# An antibody Fv against a Nitrospirillum acyl carrier protein

The starting design is an antibody Fv that sits against a largely helical face of acyl carrier protein from Nitrospirillum. All structures and binding effects described here are computed rather than measured.

Target sequence: MDDIPARIRRIVVRQLGVPEDALSNDMSFVDDLGADSLDAMEMVLAFEGEFGCPISDEAIRKMITVRDAASYIAANQ

Starting design: VH: QVQLQQSGGGSVKPGGSLKLSCSASGFPSSNLPISWVRQTPEKRLEWVASMVTSSLKSYPDTVKGRFTISRDTVKNIVYLQMSSLRSEDTAMYYCVRPEKDYAYWGQGTTVTVSS VL: DVLLTQTPLSLPVSLGEQASISCRSSQSVQDAPYPAVIEWYLQKPGQSPKLLIYKVSNRASGVPDRFSGSGSGTDFTLKISRVEAEDLGIYYCFQLDFMTYTFGGGTKLEIK

Predicted complex (target, then binder):
Amino acid sequence: MDDIPARIRRIVVRQLGVPEDALSNDMSFVDDLGADSLDAMEMVLAFEGEFGCPISDEAIRKMITVRDAASYIAANQ
Amino acid sequence: QVQLQQSGGGSVKPGGSLKLSCSASGFPSSNLPISWVRQTPEKRLEWVASMVTSSLKSYPDTVKGRFTISRDTVKNIVYLQMSSLRSEDTAMYYCVRPEKDYAYWGQGTTVTVSS
Amino acid sequence: DVLLTQTPLSLPVSLGEQASISCRSSQSVQDAPYPAVIEWYLQKPGQSPKLLIYKVSNRASGVPDRFSGSGSGTDFTLKISRVEAEDLGIYYCFQLDFMTYTFGGGTKLEIK
Repeated sequence: MDDIPARIRRIVVRQLGVPEDALSNDMSFVDDLGADSLDAMEMVLAFEGEFGCPISDEAIRKMITVRDAASYIAANQ
Repeated sequence: QVQLQQSGGGSVKPGGSLKLSCSASGFPSSNLPISWVRQTPEKRLEWVASMVTSSLKSYPDTVKGRFTISRDTVKNIVYLQMSSLRSEDTAMYYCVRPEKDYAYWGQGTTVTVSS
Repeated sequence: DVLLTQTPLSLPVSLGEQASISCRSSQSVQDAPYPAVIEWYLQKPGQSPKLLIYKVSNRASGVPDRFSGSGSGTDFTLKISRVEAEDLGIYYCFQLDFMTYTFGGGTKLEIK
């Protein structure tokens, strides 16, 4: 079974340039990881490519943490 | 040598249609977020379409329902289909790819809508 | 919808003078779920717009250090410490809010 949180963390490491050992599921993309609107756009592209799951504008605006993204993707597989 | 190469402009009567093309080369991916921006004769820059994924596109109210952004991922070409054109759509149209520390703009394609 | 109000619309200067261009956003860039990206562009005659400043204050590659950007919240400023002939053209502030691009109305920098 896929480890969705682990796959999301790998995308976040690549897209935001953060160390993997410093990343936890409870971290906020904006407040903890420093993401901006360009990062959000790139993460939606990366998440849709990785999981085959369309992500709406409303959905990405509600994805505050790594755990939120994992929950959304798991619910929409 | 990252490049956005545009084509497809021209002159058309009000109510007509045109399809603009933006060919991307030298980028590491064929599914890049791309937007279209136009510059009016008065030199104002106006956003007209964005696409992040095939399911995530956005348009301002001024063109919504008349303009459609799409892509051919095999050819790595982004399109702007324009219909029901009006004289106020006369502009230089650019495709644009933003990056963290740079922005790629196509060379521009002129669209003229006049009787 | 976000509006970027750019002032002045026309900025006549003598060569060697300092120039300052203001950009005000109708919404704070920090209040969005994801902070907006703020940039400045210069368009010289016959050319497409070229990026000068990204992320409020970072100079794009090849941009001289006489250009500086600053600001936060709703208020952003581009300064040119000593205007040269090659700096003449139209300056645009720009905001990227996820998928939405917004441009200021432009400031024409021209000889006094």

Numbering is sequential along each chain and follows no antibody scheme. Heavy-chain Pro33 and Val52 and light-chain Phe98 cover a hydrophobic patch formed by target Met41, Val44 and Leu45. Light-chain Tyr34 and Pro35, in CDR-L1, lie against the target around Val30, Asp36 and Ser37. Acidic target residues meet polar partners on the heavy chain: Asp36 and Asp39 pair with Lys100, Glu42 pairs with Arg97, and Glu48 accepts hydrogen bonds from Thr53 and Ser55.

## Round 1. Light-chain p.Pro35Lys

The replacement p.Pro35Lys in CDR-L1 leaves predicted binding about the same. Lysine still rests on target Val30 but gives up proline's packing against Asp36 and its backbone hydrogen bonds to Ser37. Other residues may compensate, since light-chain Lys55 gains a salt bridge to target Asp36 and the light-chain Leu96 backbone bonds to target Ser37. The starting design remains the current lead.

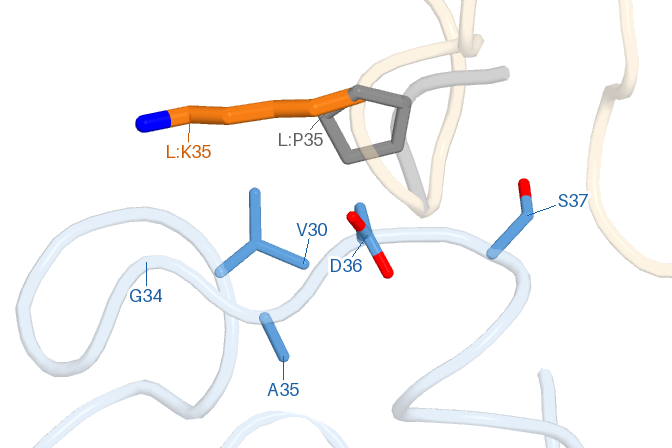
Light-chain p.Pro35Lys, with the old side chain in gray, the new one in orange, and target residues including Val30, Asp36 and Ser37 in blue. Throughout, dashed lines are the polar contacts of just the one model drawn; a bond that most other predictions lack is treated as absent in the text.

## Round 2. Light-chain p.Pro35Asn

At the same position, p.Pro35Asn ranks about level with the current lead and is not kept. Asparagine only grazes the target residues that proline holds, while light-chain Lys55 and Leu96 again pick up target Asp36 and Ser37. Proline's contacts appear dispensable when other residues take over its partners.

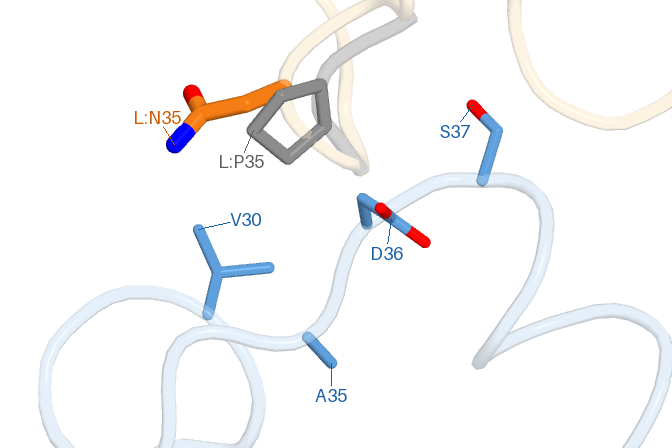
Light-chain p.Pro35Asn beside target Val30, Ala35, Asp36 and Ser37.

## Round 3. Heavy-chain p.Glu99Phe

Predicted affinity hardly moves with p.Glu99Phe in CDR-H3, so glutamate stays. Both side chains merely brush target Leu38, and the ring finds no new packing. Elsewhere, light-chain Lys55 gains a salt bridge to target Asp36, while heavy-chain Thr53 and Ser55 lose their hydrogen bonds to target Glu48.

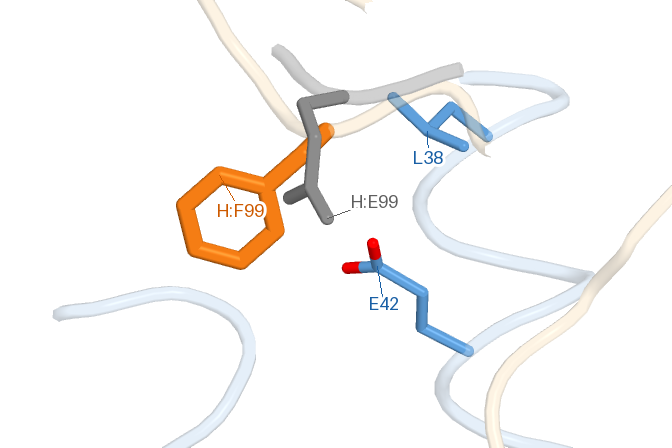
Heavy-chain p.Glu99Phe with target Leu38 and Glu42.

## Round 4. Heavy-chain p.Thr53His

The design carrying p.Thr53His in CDR-H2 is predicted to bind worse and is set aside. Histidine keeps threonine's packing against target Leu45 and Glu48 and reaches Pro54, but makes no hydrogen bond to Glu48. Heavy-chain Ser55 also loses its bond to that glutamate, and heavy-chain Val52 comes away from target Val44.

Both hydrogen bonds vanish in round 3 at no net cost, so their loss may not be the whole explanation. The bulkier ring plausibly also disturbs how the loop sits.

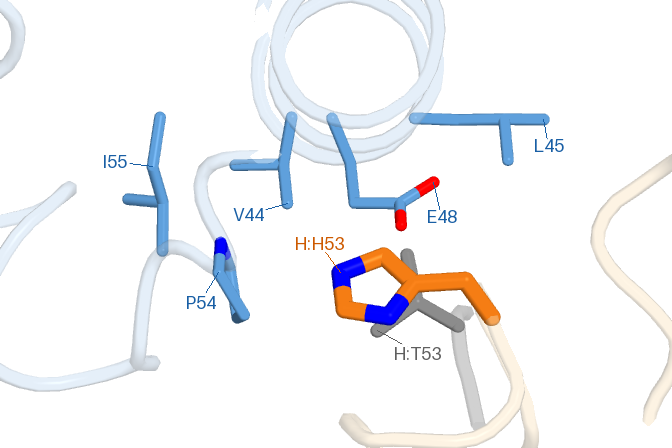
Heavy-chain p.Thr53His among target Val44, Leu45, Glu48 and Pro54.

## Round 5. Light-chain p.Val37Leu

The calculation neither favors nor disfavors p.Val37Leu in CDR-L1. The longer leucine keeps valine's contact with target Asp36 and extends to Leu38. This added hydrophobic contact brings no evident benefit, and the current lead stands.

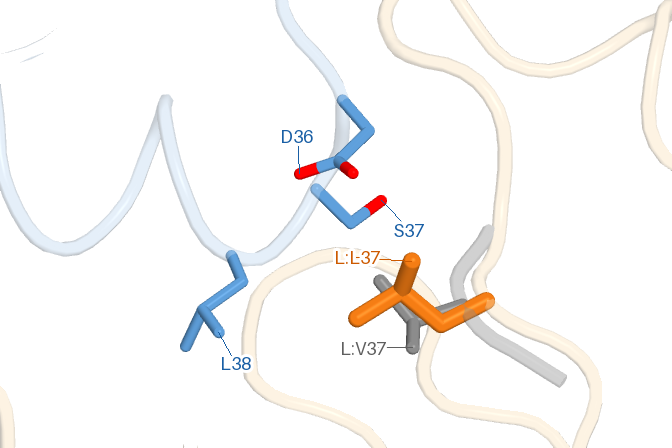
Light-chain p.Val37Leu next to target Asp36, Ser37 and Leu38.

## Round 6. Heavy-chain p.Leu32Tyr

With p.Leu32Tyr in CDR-H1, predicted binding is stronger, and this design becomes the current lead. Tyrosine, like leucine, only skims target Leu45. Nearby, heavy-chain Pro33 gains packing against target Glu42, but that glutamate loses its salt bridge to heavy-chain Arg97 and now lies near the like charge of heavy-chain Glu99.

These mixed changes do not explain the gain. Tyrosine may act indirectly, by altering the shape or support of its loop.

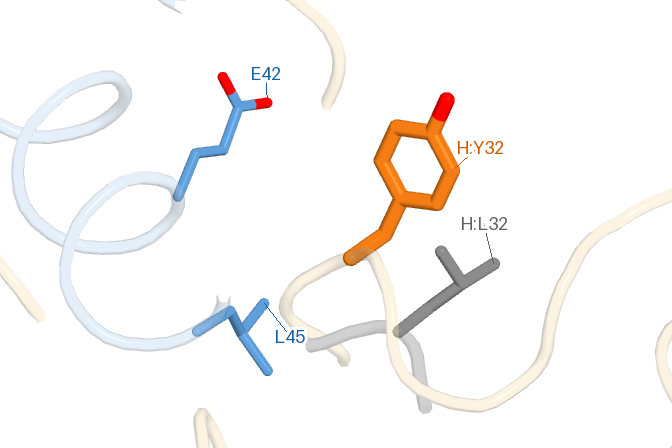
Heavy-chain p.Leu32Tyr with target Glu42 and Leu45.

## Round 7. Heavy-chain p.Pro33Ile

Predicted affinity rises with the adjacent replacement p.Pro33Ile, which joins p.Leu32Tyr in the current lead. Isoleucine retains proline's packing against target Met41 and Glu42 but not Leu45. Across the interface, light-chain Phe98 reaches target Arg61, light-chain Leu96 leaves target Met41, and light-chain Tyr34 trades a backbone hydrogen bond to target Ser37 for packing.

The contacts alone show no clear cause. An open hydrocarbon side chain may fit target Met41 more comfortably, or removing proline's ring may let the loop relax.

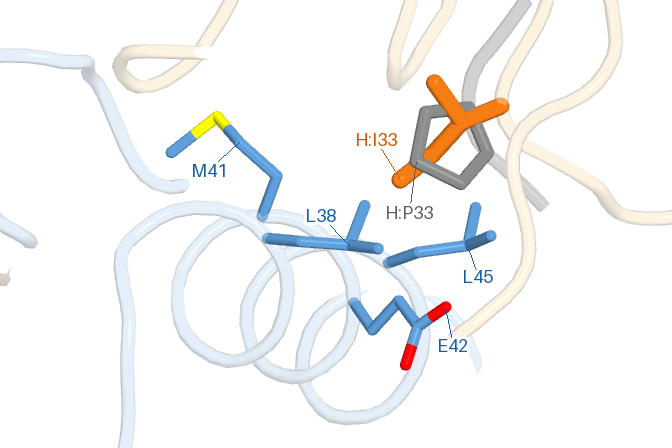
Heavy-chain p.Pro33Ile facing target Leu38, Met41, Glu42 and Leu45.

## Round 8. Light-chain p.Tyr34Phe

Removing a hydroxyl through p.Tyr34Phe makes little difference to predicted binding, and tyrosine is retained. The hydrogen bond to the target Met63 backbone disappears, and the ring leaves target Phe29, Val30, Ala35 and Asp36 for Ile60 and Arg61. A restored backbone bond to target Ser37, with new packing of light-chain Leu96 and Met99 against target Met41, may balance the losses.

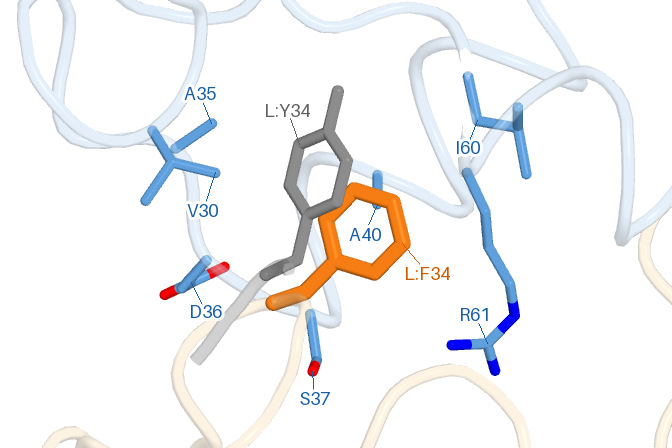
Light-chain p.Tyr34Phe among target Val30, Asp36, Ser37, Ala40, Ile60 and Arg61.

## Round 9. Light-chain p.Phe98Asp

In CDR-L3, p.Phe98Asp is disfavored by the calculation and is dropped. Phenylalanine lies against target Ser37, Ala40, Met41, Ile60 and Arg61, and its backbone bonds to Ser37. Aspartate forfeits all of this for a salt bridge to target Arg61, while coming close to the negative charge of target Asp57. An ion pair beside a repelling carboxylate probably cannot repay the lost packing and hydrogen bond.

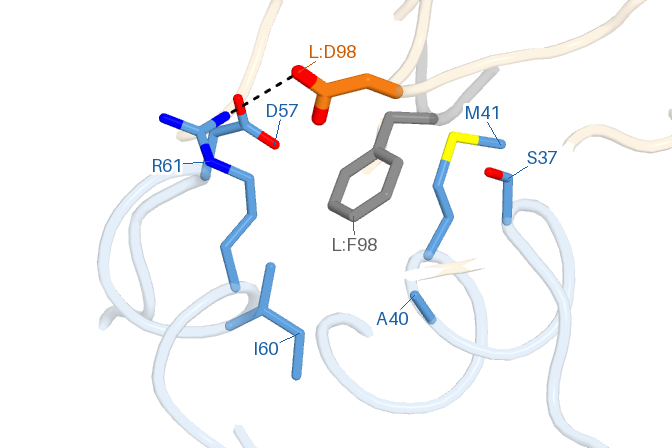
Light-chain p.Phe98Asp with target Ser37, Met41, Asp57, Ile60 and Arg61.

## Round 10. Heavy-chain p.Lys100Arg

The CDR-H3 variant p.Lys100Arg is predicted to bind about as well as the current lead, which keeps its lysine. That lysine now pairs with target Asp39 and bonds to the Gln15 backbone. Arginine gives up the backbone bond, but spans both target Asp36 and Asp39 and leans on Leu38. Either positive side chain seems to suit this acidic patch.

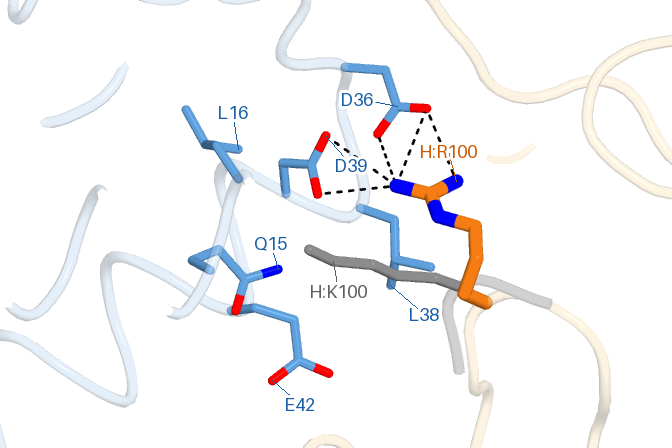
Heavy-chain p.Lys100Arg near target Gln15, Asp36, Leu38 and Asp39.

## Round 11. Light-chain p.Phe98Thr

Predicted affinity holds roughly steady with p.Phe98Thr, which is not adopted. Threonine loses contact with target Ala40 and Ile60, yet preserves the backbone bond to Ser37 and the packing against Met41 and Arg61. It adds hydrogen bonds to target Asp57 and Arg61, and light-chain Asp97 gains a salt bridge to that arginine.

An aromatic ring therefore seems optional here. Threonine may fare better than aspartate because it keeps those anchoring contacts and presents a neutral hydroxyl to target Asp57.

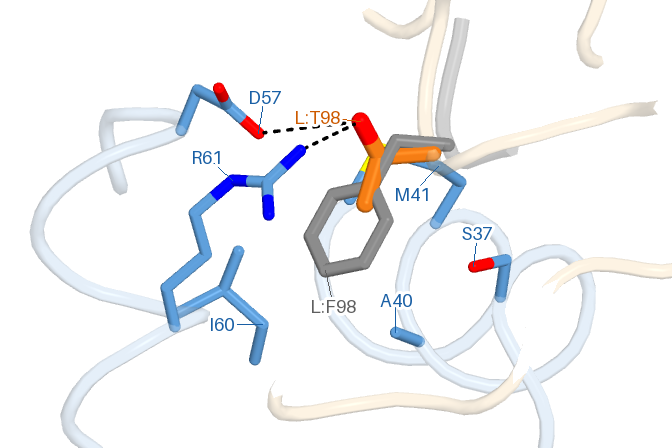
Light-chain p.Phe98Thr beside target Ser37, Met41, Asp57 and Arg61.

## Round 12. Light-chain p.Pro33Thr

The design with p.Pro33Thr in CDR-L1 ranks about the same, and proline stays. Threonine settles against target Arg61, which proline scarcely reaches, while light-chain Phe98 exchanges its contact with that arginine for one with target Asp57. The packing appears mostly to be redistributed.

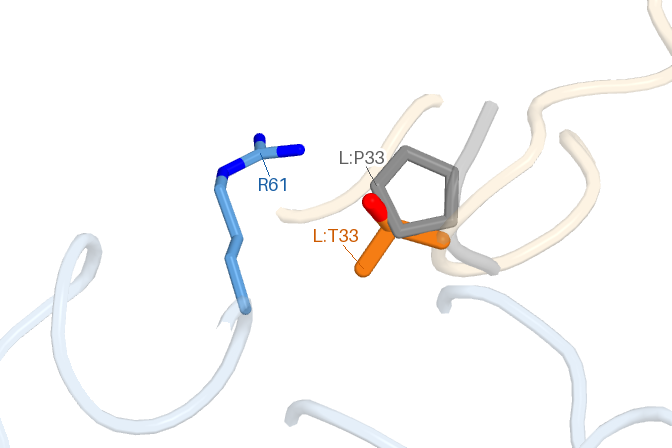
Light-chain p.Pro33Thr next to target Arg61.

## Round 13. Heavy-chain p.Ile33Met

Predicted binding is essentially unchanged by p.Ile33Met, so isoleucine is carried forward. Methionine holds target Met41 but lets go of Glu42. This suggests that the Glu42 contact matters little, and that what the two residues share is more important: a hydrophobic side chain without proline's backbone constraint.

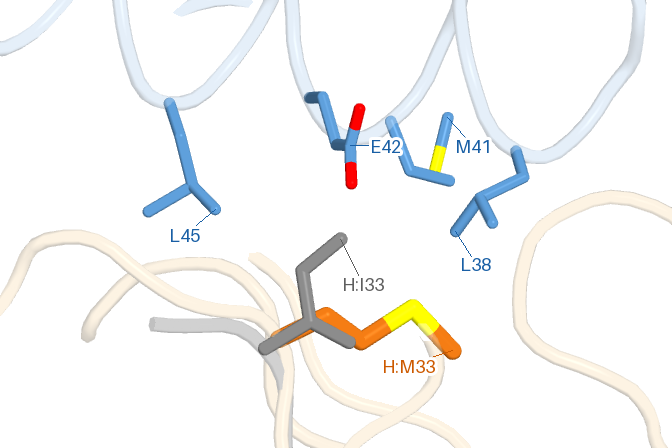
Heavy-chain p.Ile33Met facing target Leu38, Met41, Glu42 and Leu45.

## Round 14. Heavy-chain p.Asn31Leu

The calculation shows no clear preference for p.Asn31Leu in CDR-H1, and asparagine remains. Asparagine rests against target Leu45, whereas leucine makes only glancing contact. A more hydrophobic side chain does not necessarily pack more closely, even beside a hydrophobic partner.

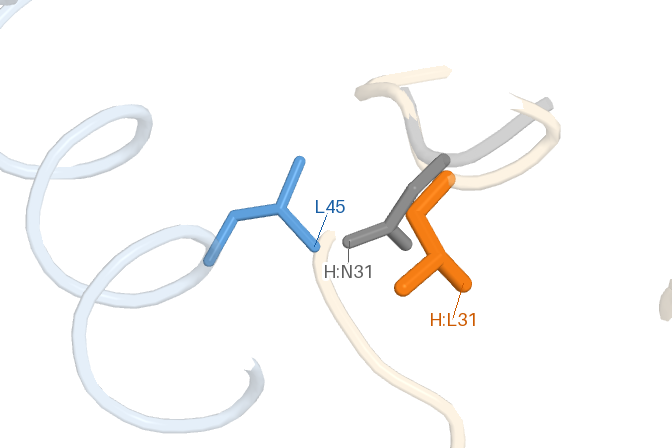
Heavy-chain p.Asn31Leu beside target Leu45.

## Round 15. Heavy-chain p.Ser55Lys

With p.Ser55Lys in CDR-H2, predicted affinity stays about where it is, and the current lead is unchanged. Serine by now only brushes target Glu48 and Pro54. Lysine makes no stable contact with the target, so the nearby opposite charge yields no lasting salt bridge.

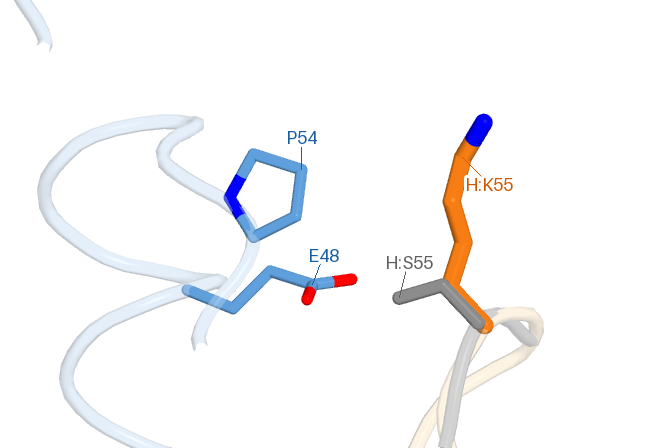
Heavy-chain p.Ser55Lys with target Glu48 and Pro54.

## The resulting design

The best design overall carries heavy-chain p.Leu32Tyr/p.Pro33Ile and the original light chain. It is predicted to bind far better than the starting design, and its interface is modelled with confidence.

Final design: VH: QVQLQQSGGGSVKPGGSLKLSCSASGFPSSNYIISWVRQTPEKRLEWVASMVTSSLKSYPDTVKGRFTISRDTVKNIVYLQMSSLRSEDTAMYYCVRPEKDYAYWGQGTTVTVSS VL: DVLLTQTPLSLPVSLGEQASISCRSSQSVQDAPYPAVIEWYLQKPGQSPKLLIYKVSNRASGVPDRFSGSGSGTDFTLKISRVEAEDLGIYYCFQLDFMTYTFGGGTKLEIK

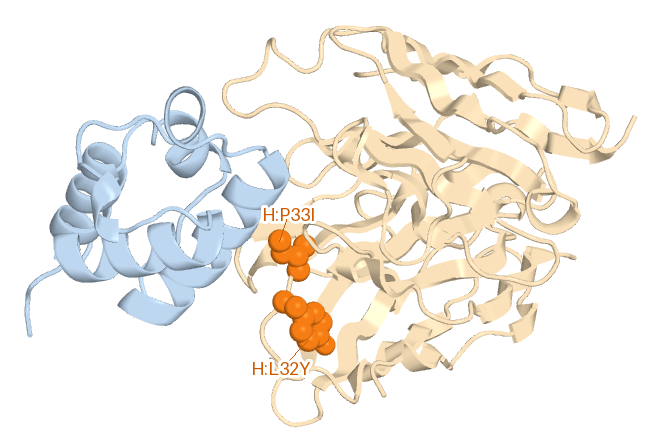
The whole final complex, with the target in pale blue, the binder in pale orange, and the side chains changed by heavy-chain p.Leu32Tyr/p.Pro33Ile as orange spheres.

## What this target wants from a binder

The predictions favor hydrophobic cover over target Met41, Val44 and Leu45, supplied by heavy-chain Val52 together with isoleucine or methionine at heavy-chain position 33. They also favor tyrosine over leucine at heavy-chain position 32, although it hardly meets the target.

Around target Ser37, the modelled interface rests on backbone hydrogen bonds from light-chain Pro35, Leu96 and Phe98, and on a ring at light-chain position 34, where tyrosine and phenylalanine serve about equally. Light-chain position 98 accepts phenylalanine or threonine, both of which hold target Ser37 and Met41. Heavy-chain Pro98 and light-chain Leu96 cover target Leu38. Among the acidic residues, target Asp39 takes lysine or arginine at heavy-chain position 100, and target Glu48 suits the small hydroxyl-bearing heavy-chain Thr53.

The predictions argue against histidine at heavy-chain position 53 and against aspartate at light-chain position 98, near target Asp57. Each gains a new contact at the expense of existing ones, and each is predicted to weaken binding.